# Designing a minibinder for an FHA domain-containing protein

The target is an FHA domain-containing protein from a Chloroflexota bacterium.

Target sequence: MIKCPYCNYENPEGEKLCIKCGLPLSTSITQEGSTRRLEKPSDMVKHPRWGTARLGEERKLLLHIRGYDRPLVVNLTDQLILGRYDTNTGEMPDIDLDAYGAQEHGVSRQHAVIMVAEDALKVMDLGSANATYMNGQKLMAHQARILRDGDELRLGDLHIRVNFA

Starting binder sequence: GPAEEARDEEQFRLMHKRARSEVQQDPDVALRALEILHRQLGNARSRRLRRLVRGFLRWMRRLHGTPEIEEAIAEFERALAQ

Computed backbone of the complex, before any changes:
Amino acid sequence: MIKCPYCNYENPEGEKLCIKCGLPLSTSITQEGSTRRLEKPSDMVKHPRWGTARLGEERKLLLHIRGYDRPLVVNLTDQLILGRYDTNTGEMPDIDLDAYGAQEHGVSRQHAVIMVAEDALKVMDLGSANATYMNGQKLMAHQARILRDGDELRLGDLHIRVNFA
Amino acid sequence: GPAEEARDEEQFRLMHKRARSEVQQDPDVALRALEILHRQLGNARSRRLRRLVRGFLRWMRRLHGTPEIEEAIAEFERALAQ
Repeated sequence: MIKCPYCNYENPEGEKLCIKCGLPLSTSITQEGSTRRLEKPSDMVKHPRWGTARLGEERKLLLHIRGYDRPLVVNLTDQLILGRYDTNTGEMPDIDLDAYGAQEHGVSRQHAVIMVAEDALKVMDLGSANATYMNGQKLMAHQARILRDGDELRLGDLHIRVNFA
Repeated sequence: GPAEEARDEEQFRLMHKRARSEVQQDPDVALRALEILHRQLGNARSRRLRRLVRGFLRWMRRLHGTPEIEEAIAEFERALAQ
């Protein structure tokens, strides 16, 4: 049994969330923890011997956020807004970067969008306060750019490497 | 009753606030959150609470479209609709 540190409810061993209050019981949510001892996801690294901007057959993106060992795996839809949760309005971006220190890194609530357009994957800054950079180049707001496997995005000071799966 | 509805809304708000980052990162956690919320809120009749829960379910569907999660969402949606 694992006791929830917030509400003291006794949870079964291996439980991922406290069944009473929802507090995560895992230590894998870290900005900089010693997570390498607990996680060995060696099969998440894909060897990209394929062409340039080829989407994987599963149509997934792997977002490797600097300082975190576990990539965020997302299903690609027509568009995915990256940003942080707005506690005042309750608006939620498609990809919520709060857990990665988004506010401290200057990430806007609706910062950038990744979208499928004209048979290519594209990224566009949504008029963010601190801009979006791709491979070191600042993106003009509202101007779409082709996103390729392995490209690095920087939203404010938050660095994200994108891989296709 | 009104006290039950208030407790249900607080339960959802707490789960949403606390779990959403891990739910986003891990489909197994997402599935577990669905199971917990369904057990606790599947009989909820507040229109506001059902609307909030459906919004969270749509977000999870966009995020993790695995067969297990889709089935869990569908089952929870059926309970909310009765």

All structures and binding changes here are a computational model's predictions, not measurements.

## Trial 1: R20A

What happens when the binder's R20, in helix 1, shrinks to alanine?

Result: The variant ranks about the same, and the starting design remains the incumbent. The model places neither confidently on the target, so removing this long, positive side chain reveals little about its role.

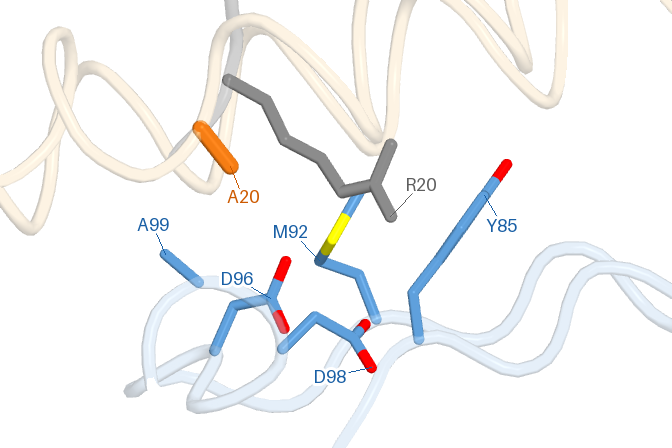
R20A near target Y85, M92, D96 and D98, with the old side chain gray, the new one orange and target residues blue. Dashes in these pictures mark polar contacts in a single prediction; the description keeps to bonds found in a majority of the models.

## Trial 2: L63A

And if alanine replaces the binder's L63, in helix 3?

Result: It ranks worse and is dropped. Alanine offers less hydrophobic surface than leucine, but neither design has a reliable placement, so contacts cannot explain the difference.

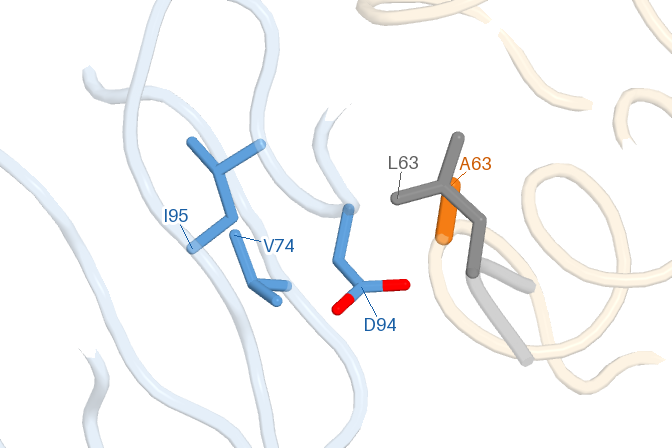
L63A beside target V74, D94 and I95.

## Trial 3: V29W

How does the binder fare with tryptophan for V29, in helix 2?

Result: This is a predicted gain, and V29W joins the incumbent. Where the valine design had no dependable pose, W29 now rests against the target's L17 and P24. Its broad ring plausibly anchors the binder on these nonpolar loop residues.

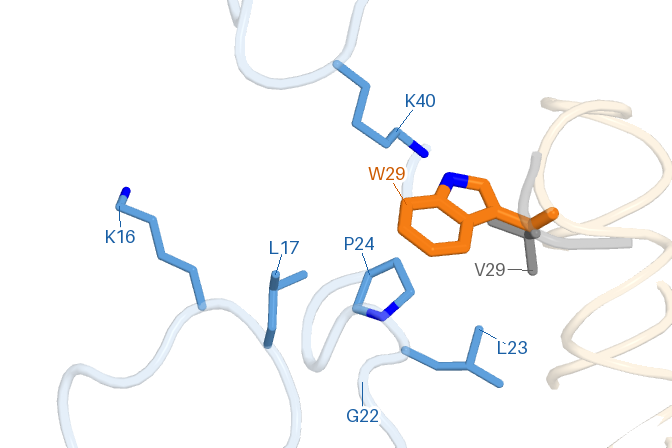
V29W with target K16, L17, L23 and P24.

## Trial 4: M15R/H16E

What do two charged replacements in helix 1, M15R/H16E, do?

Result: The variant is less likely to bind, by the model, and is set aside. In the incumbent, binder M15 lies against target Y6 and binder H16 against target Y85; the variant has no trustworthy pose. Charged groups may suit these aromatic neighbours poorly, though either replacement could be responsible.

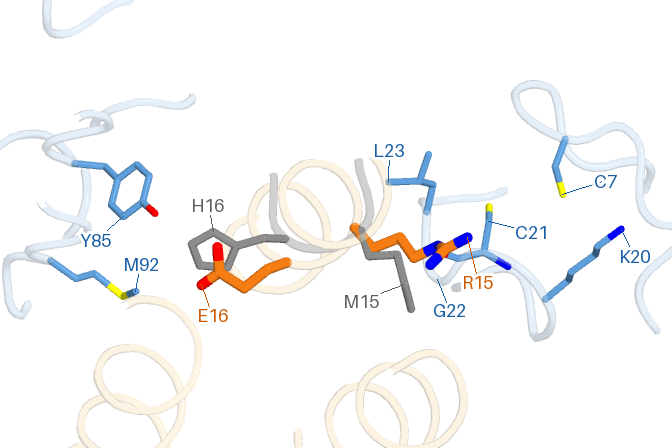
M15R/H16E near target C21, L23, Y85 and M92.

## Trial 5: Q25L/I36P

How does Q25L in helix 1 fare together with I36P in helix 2?

Result: The pair brings a large predicted loss and is discarded. Binder Q25 touches target I29 and hydrogen-bonds to Y100, while binder I36 nestles against target C21 and L23. After the replacements, the model cannot settle on a placement. Leucine cannot make that hydrogen bond and proline tends to break helices, so both are suspects.

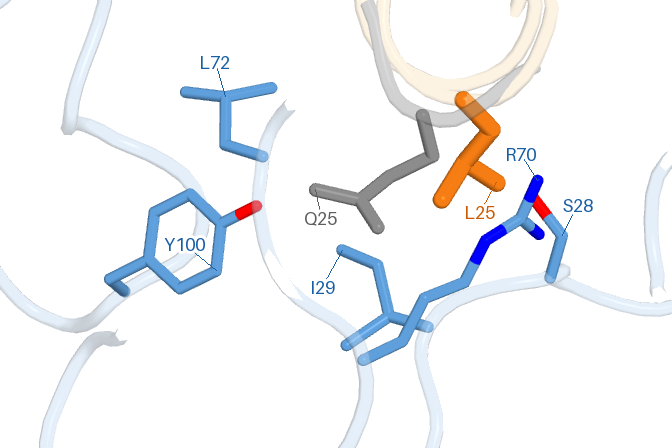
Q25L, laid onto the earlier design's pose, with target I29, R70 and Y100.

## Trial 6: Q24I

Does anything change when isoleucine takes the place of the binder's Q24, in helix 1?

Result: Q24I is expected to reduce affinity sharply, so glutamine stays. Q24 fits against the target's L72 and D96 and hydrogen-bonds to the D96 backbone, whereas the isoleucine variant lacks a reliable pose. The site seems to need both a slender stem for packing and a polar tip, and branched, nonpolar isoleucine has neither.

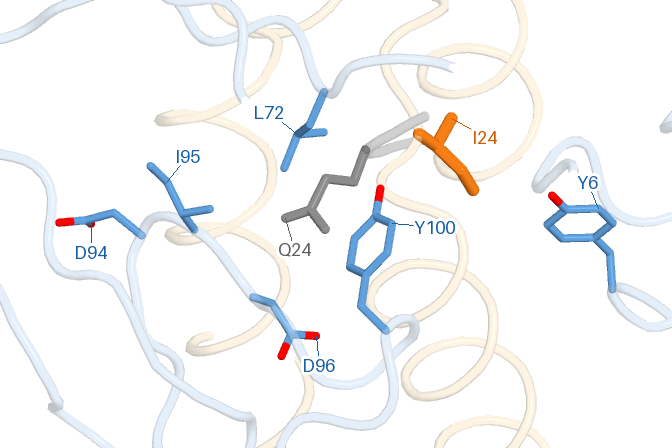
Q24I, laid onto the earlier design's pose, with target L72, D96 and Y100.

## Trial 7: P27D

What follows from P27D, at the start of the binder's helix 2?

Result: It ranks far worse and is not kept. P27 has no consistent target contact here, yet with aspartate the placement becomes uncertain. No lost contact accounts for this; proline's rigidity may help shape the turn between the helices.

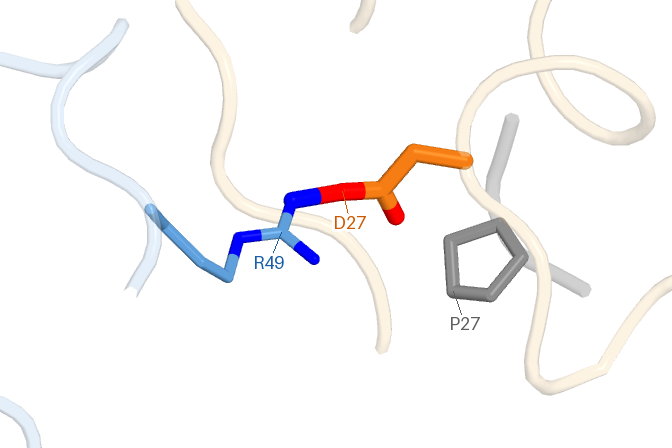
P27D with target R49.

## Trial 8: E22D/R62G

What comes of pairing E22D in helix 1 with R62G in helix 3?

Result: The model finds binding much less likely, and the incumbent stands. Binder E22 hydrogen-bonds to the target's T27 and S28, and binder R62 forms a salt bridge with target D94. The variant has no convincing pose. Aspartate keeps the charge with a shorter reach, and glycine removes the side chain altogether; their effects cannot be separated.

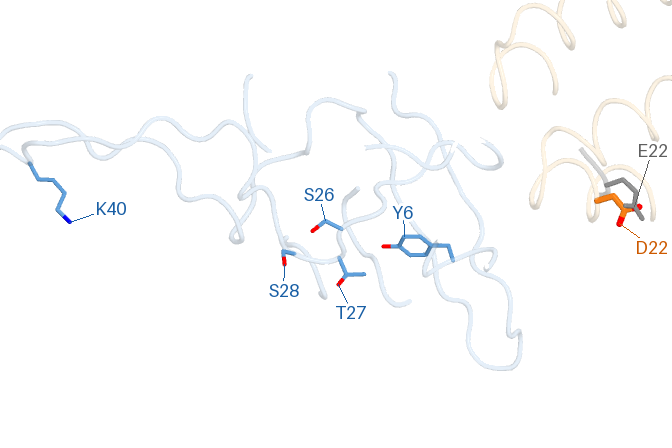
E22D with target S26, T27 and S28.

## Trial 9: Q25E/R32F

How does the model respond to Q25E in helix 1 with R32F in helix 2?

Result: With a predicted loss, so neither is retained. Binder Q25 meets target I29 and Y100, and binder R32 leans on target L23; the variant cannot be placed with confidence. Like leucine, glutamate lacks glutamine's amide, which may matter, but R32F could equally cause the loss.

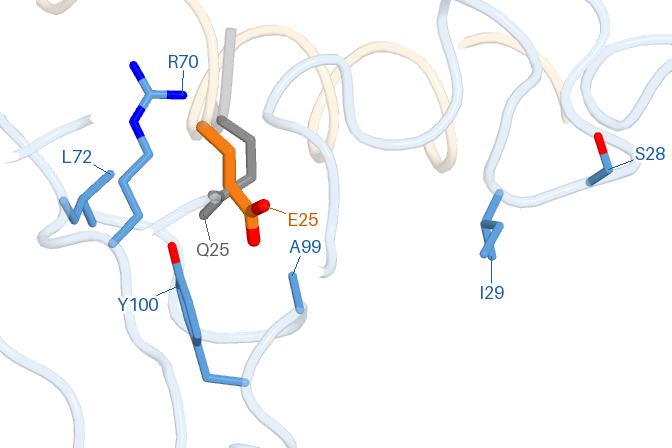
Q25E near target I29, R70 and Y100.

## Trial 10: A19G

What if the binder's A19, in helix 1, gives up its methyl group?

Result: A19G ranks worse, and alanine stays. A19 only grazes the target's Y6, yet the glycine variant loses the well-defined pose. Glycine's flexibility may loosen the helix.

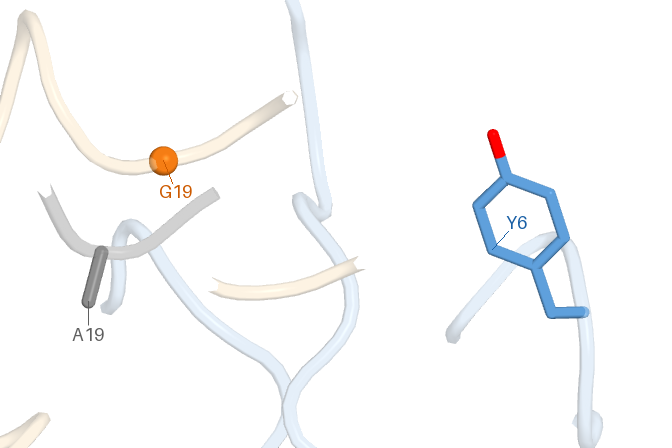
A19G beside target Y6.

## Trial 11: Q40N

What is the effect of shortening the binder's Q40, in helix 2, to asparagine?

Result: Q40N is expected to enhance affinity and is carried forward alongside V29W. Q40 merely brushes target C7, while N40 sits against C21, and the pose shifts. Binder Q11 gains a hydrogen bond to the target's C21 backbone, and binder Q11 and L14 settle onto target L23, although binder W29 leaves target P24. The shorter amide may let helix 1 seat better on this loop.

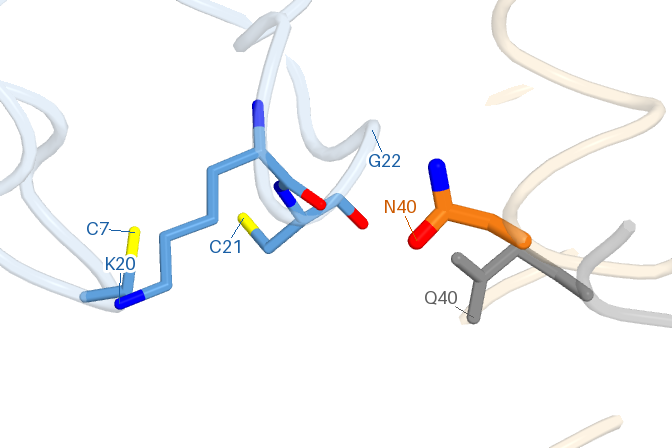
Q40N with target C7, K20, C21 and G22.

## Trial 12: R18K/G55I

How does R18K in helix 1 fare with G55I in helix 3?

Result: The variant ranks better, and both replacements enter the incumbent. Binder K18 keeps arginine's packing on target L17 and P24, but hydrogen-bonds to the backbone of S28 instead of K16 and L25. Binder I55 reaches target G90, where glycine had no lasting contact.

Elsewhere, binder Q24 forms a backbone-to-backbone hydrogen bond with the target's strand residue V73, binder P27 touches V73, and the backbone of binder L63 hydrogen-bonds to target N75. Isoleucine may fill a gap or steady its helix, but the credit belongs to the pair.

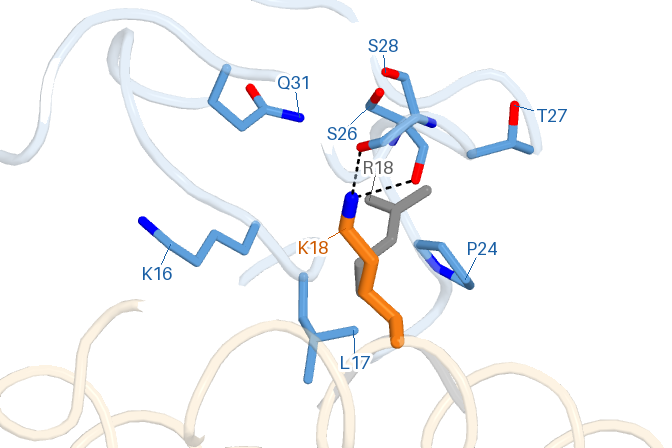
R18K with target K16, L17, P24 and S28.

## Trial 13: E22A/W29Y

What happens with E22A in helix 1 and W29Y in helix 2?

Result: A large predicted loss leaves the incumbent in place. Binder E22 lies against target K16, a contact alanine does not keep. Binder W29 covers target K16 and L17, while the smaller tyrosine meets P24 instead. Binder Q11 and L14 also lose their hold on the target's C21–L23 stretch. Less coverage of K16 and L17 may unseat the binder, though neither replacement is tested alone.

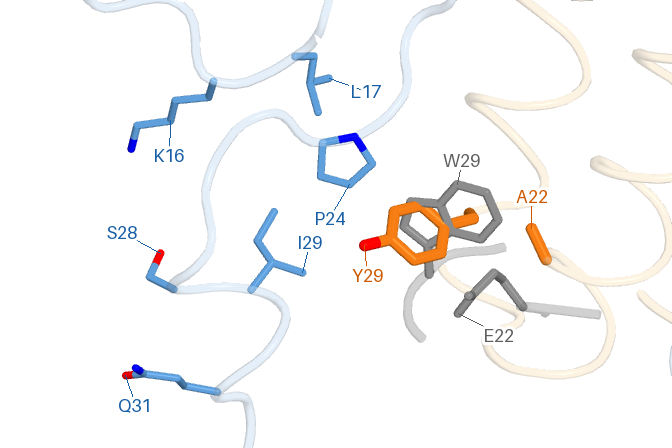
E22A/W29Y with target K16, L17 and P24.

## Trial 14: A19S

Does adding a hydroxyl at binder position 19, in helix 1, matter?

Result: A19S ranks far worse and is dropped. Neither alanine nor serine consistently touches the target, but binder Q11 and L14 slip off target L23, and L14 also leaves P24. Serine and glycine both favor helices less than alanine, so support for helix 1 could explain both outcomes here.

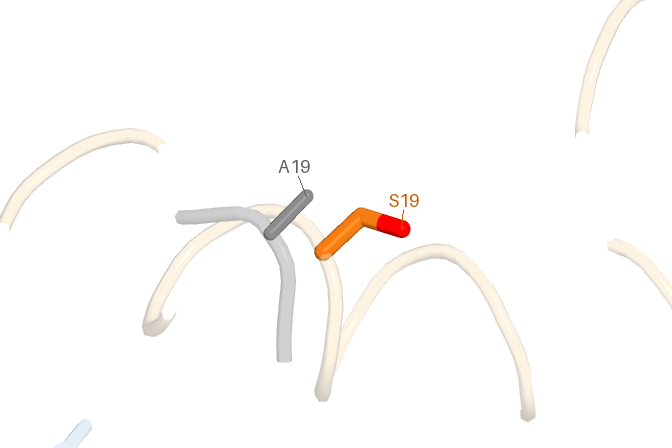
A19S, with no target residue close enough to draw.

## Trial 15: R32K

How does lysine compare with the binder's R32, in helix 2?

Result: Binding becomes much less likely, by the model, and arginine stays. R32 forms a salt bridge with the target's E15; lysine rests on L17 instead. Binder Q11 and L14 again lose their contacts with target C21 and L23. Positive charge alone appears insufficient: arginine's longer reach and broad tip may be needed.

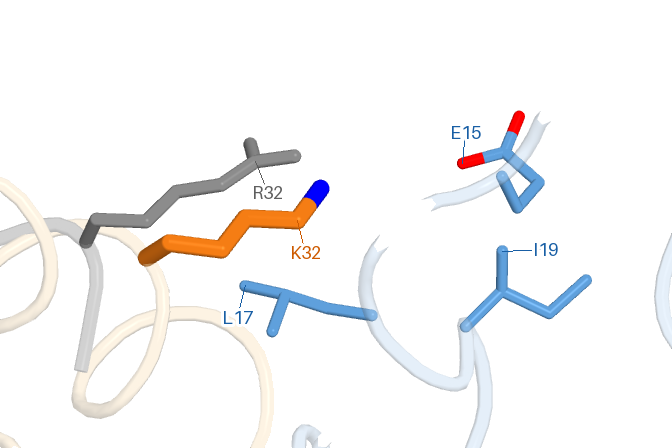
R32K with target E15, L17 and I19.

## Trial 16: E35R

What does reversing the charge of the binder's E35, in helix 2, do?

Result: Predicted binding is essentially unchanged, and the incumbent keeps glutamate. Neither side chain engages the target steadily, which probably explains the tolerance.

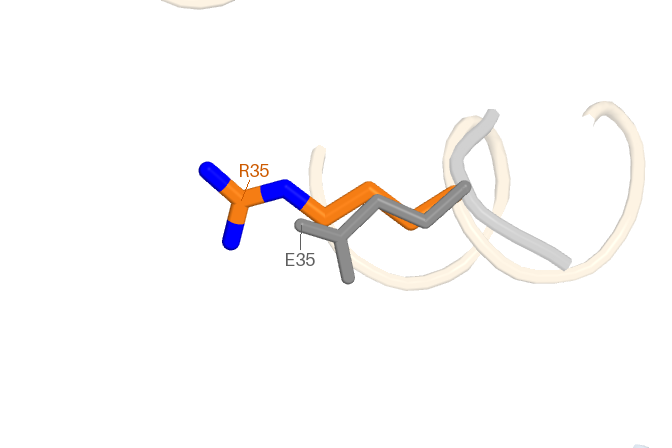
E35R, with no target residue within drawing range.

## Trial 17: L14H/E22L

Where do L14H/E22L, both in helix 1, leave the design?

Result: It ranks worse and is not adopted. Binder L14 packs against target L23 and P24, and binder E22 against target K16; neither replacement keeps a stable contact. As the pose shifts, binder Q11 leaves target C21 and L23, and binder M15 leaves G22. Binder K18 newly meets target Y6, and binder R48 hydrogen-bonds to the target's N88 backbone, but these apparently do not compensate. Losing either the nonpolar leucine or the acidic glutamate could be the cause.

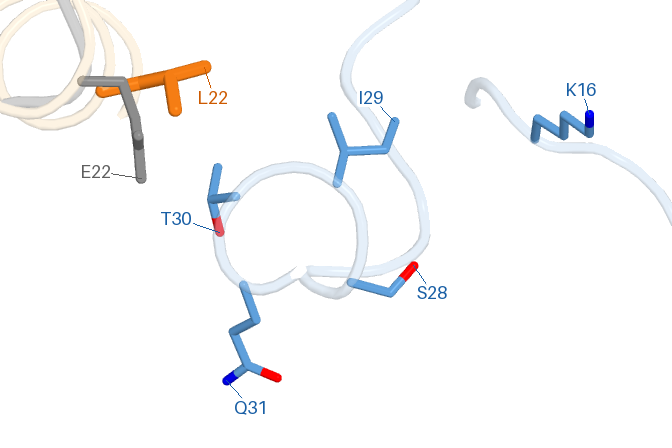
E22L near target K16, S28 and I29.

## What this target wants

The best design carries R18K/V29W/Q40N/G55I. It ranks far better than the start and has a confidently predicted interface.

Final binder sequence: GPAEEARDEEQFRLMHKKARSEVQQDPDWALRALEILHRNLGNARSRRLRRLVRIFLRWMRRLHGTPEIEEAIAEFERALAQ

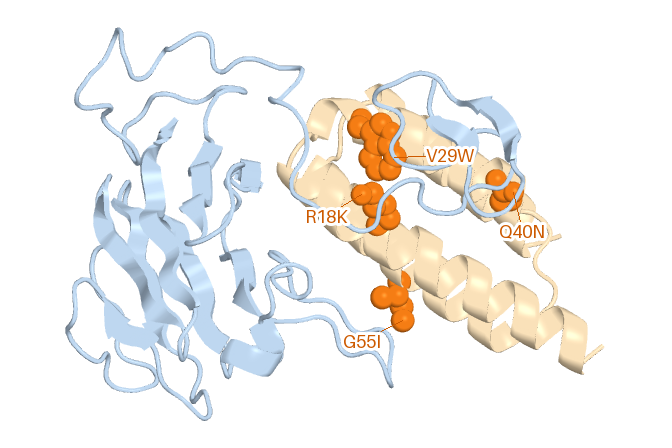
The final complex, with the target pale blue, the binder pale orange and side chains that differ from the start as orange spheres.

The predictions favor nonpolar coverage of the target's L17, L23 and P24, supplied by binder L14, M15, W29 and I36 and the stem of K18. Around that patch, they favor a short amide at binder position 40 against target C21, Q11 bonding to the C21 backbone, arginine at 32 for target E15, and acidic E22 and D26 beside target K16.

Toward the target's strands, the model favors glutamine at binder position 24, against target L72, V73 and D96. Binder Q25 bonds to target Y100, and binder P27 touches V73. On the target's Y85–D98 loop, binder H16 meets Y85, I55 meets G90, and aromatic F56 and W59 cover M92. Binder R20 and R62 pair with that loop's aspartates, and L63 packs against D94. Many of these roles rest on modelled contacts or paired replacements rather than isolated tests.

The predictions argue against isoleucine at binder position 24, aspartate at 27, lysine at 32, alanine at 63, and glycine or serine at 19. Position 35 tolerates either charge, but position 19 suggests that even a residue away from the target can matter, probably by supporting the helix that presents the contacts.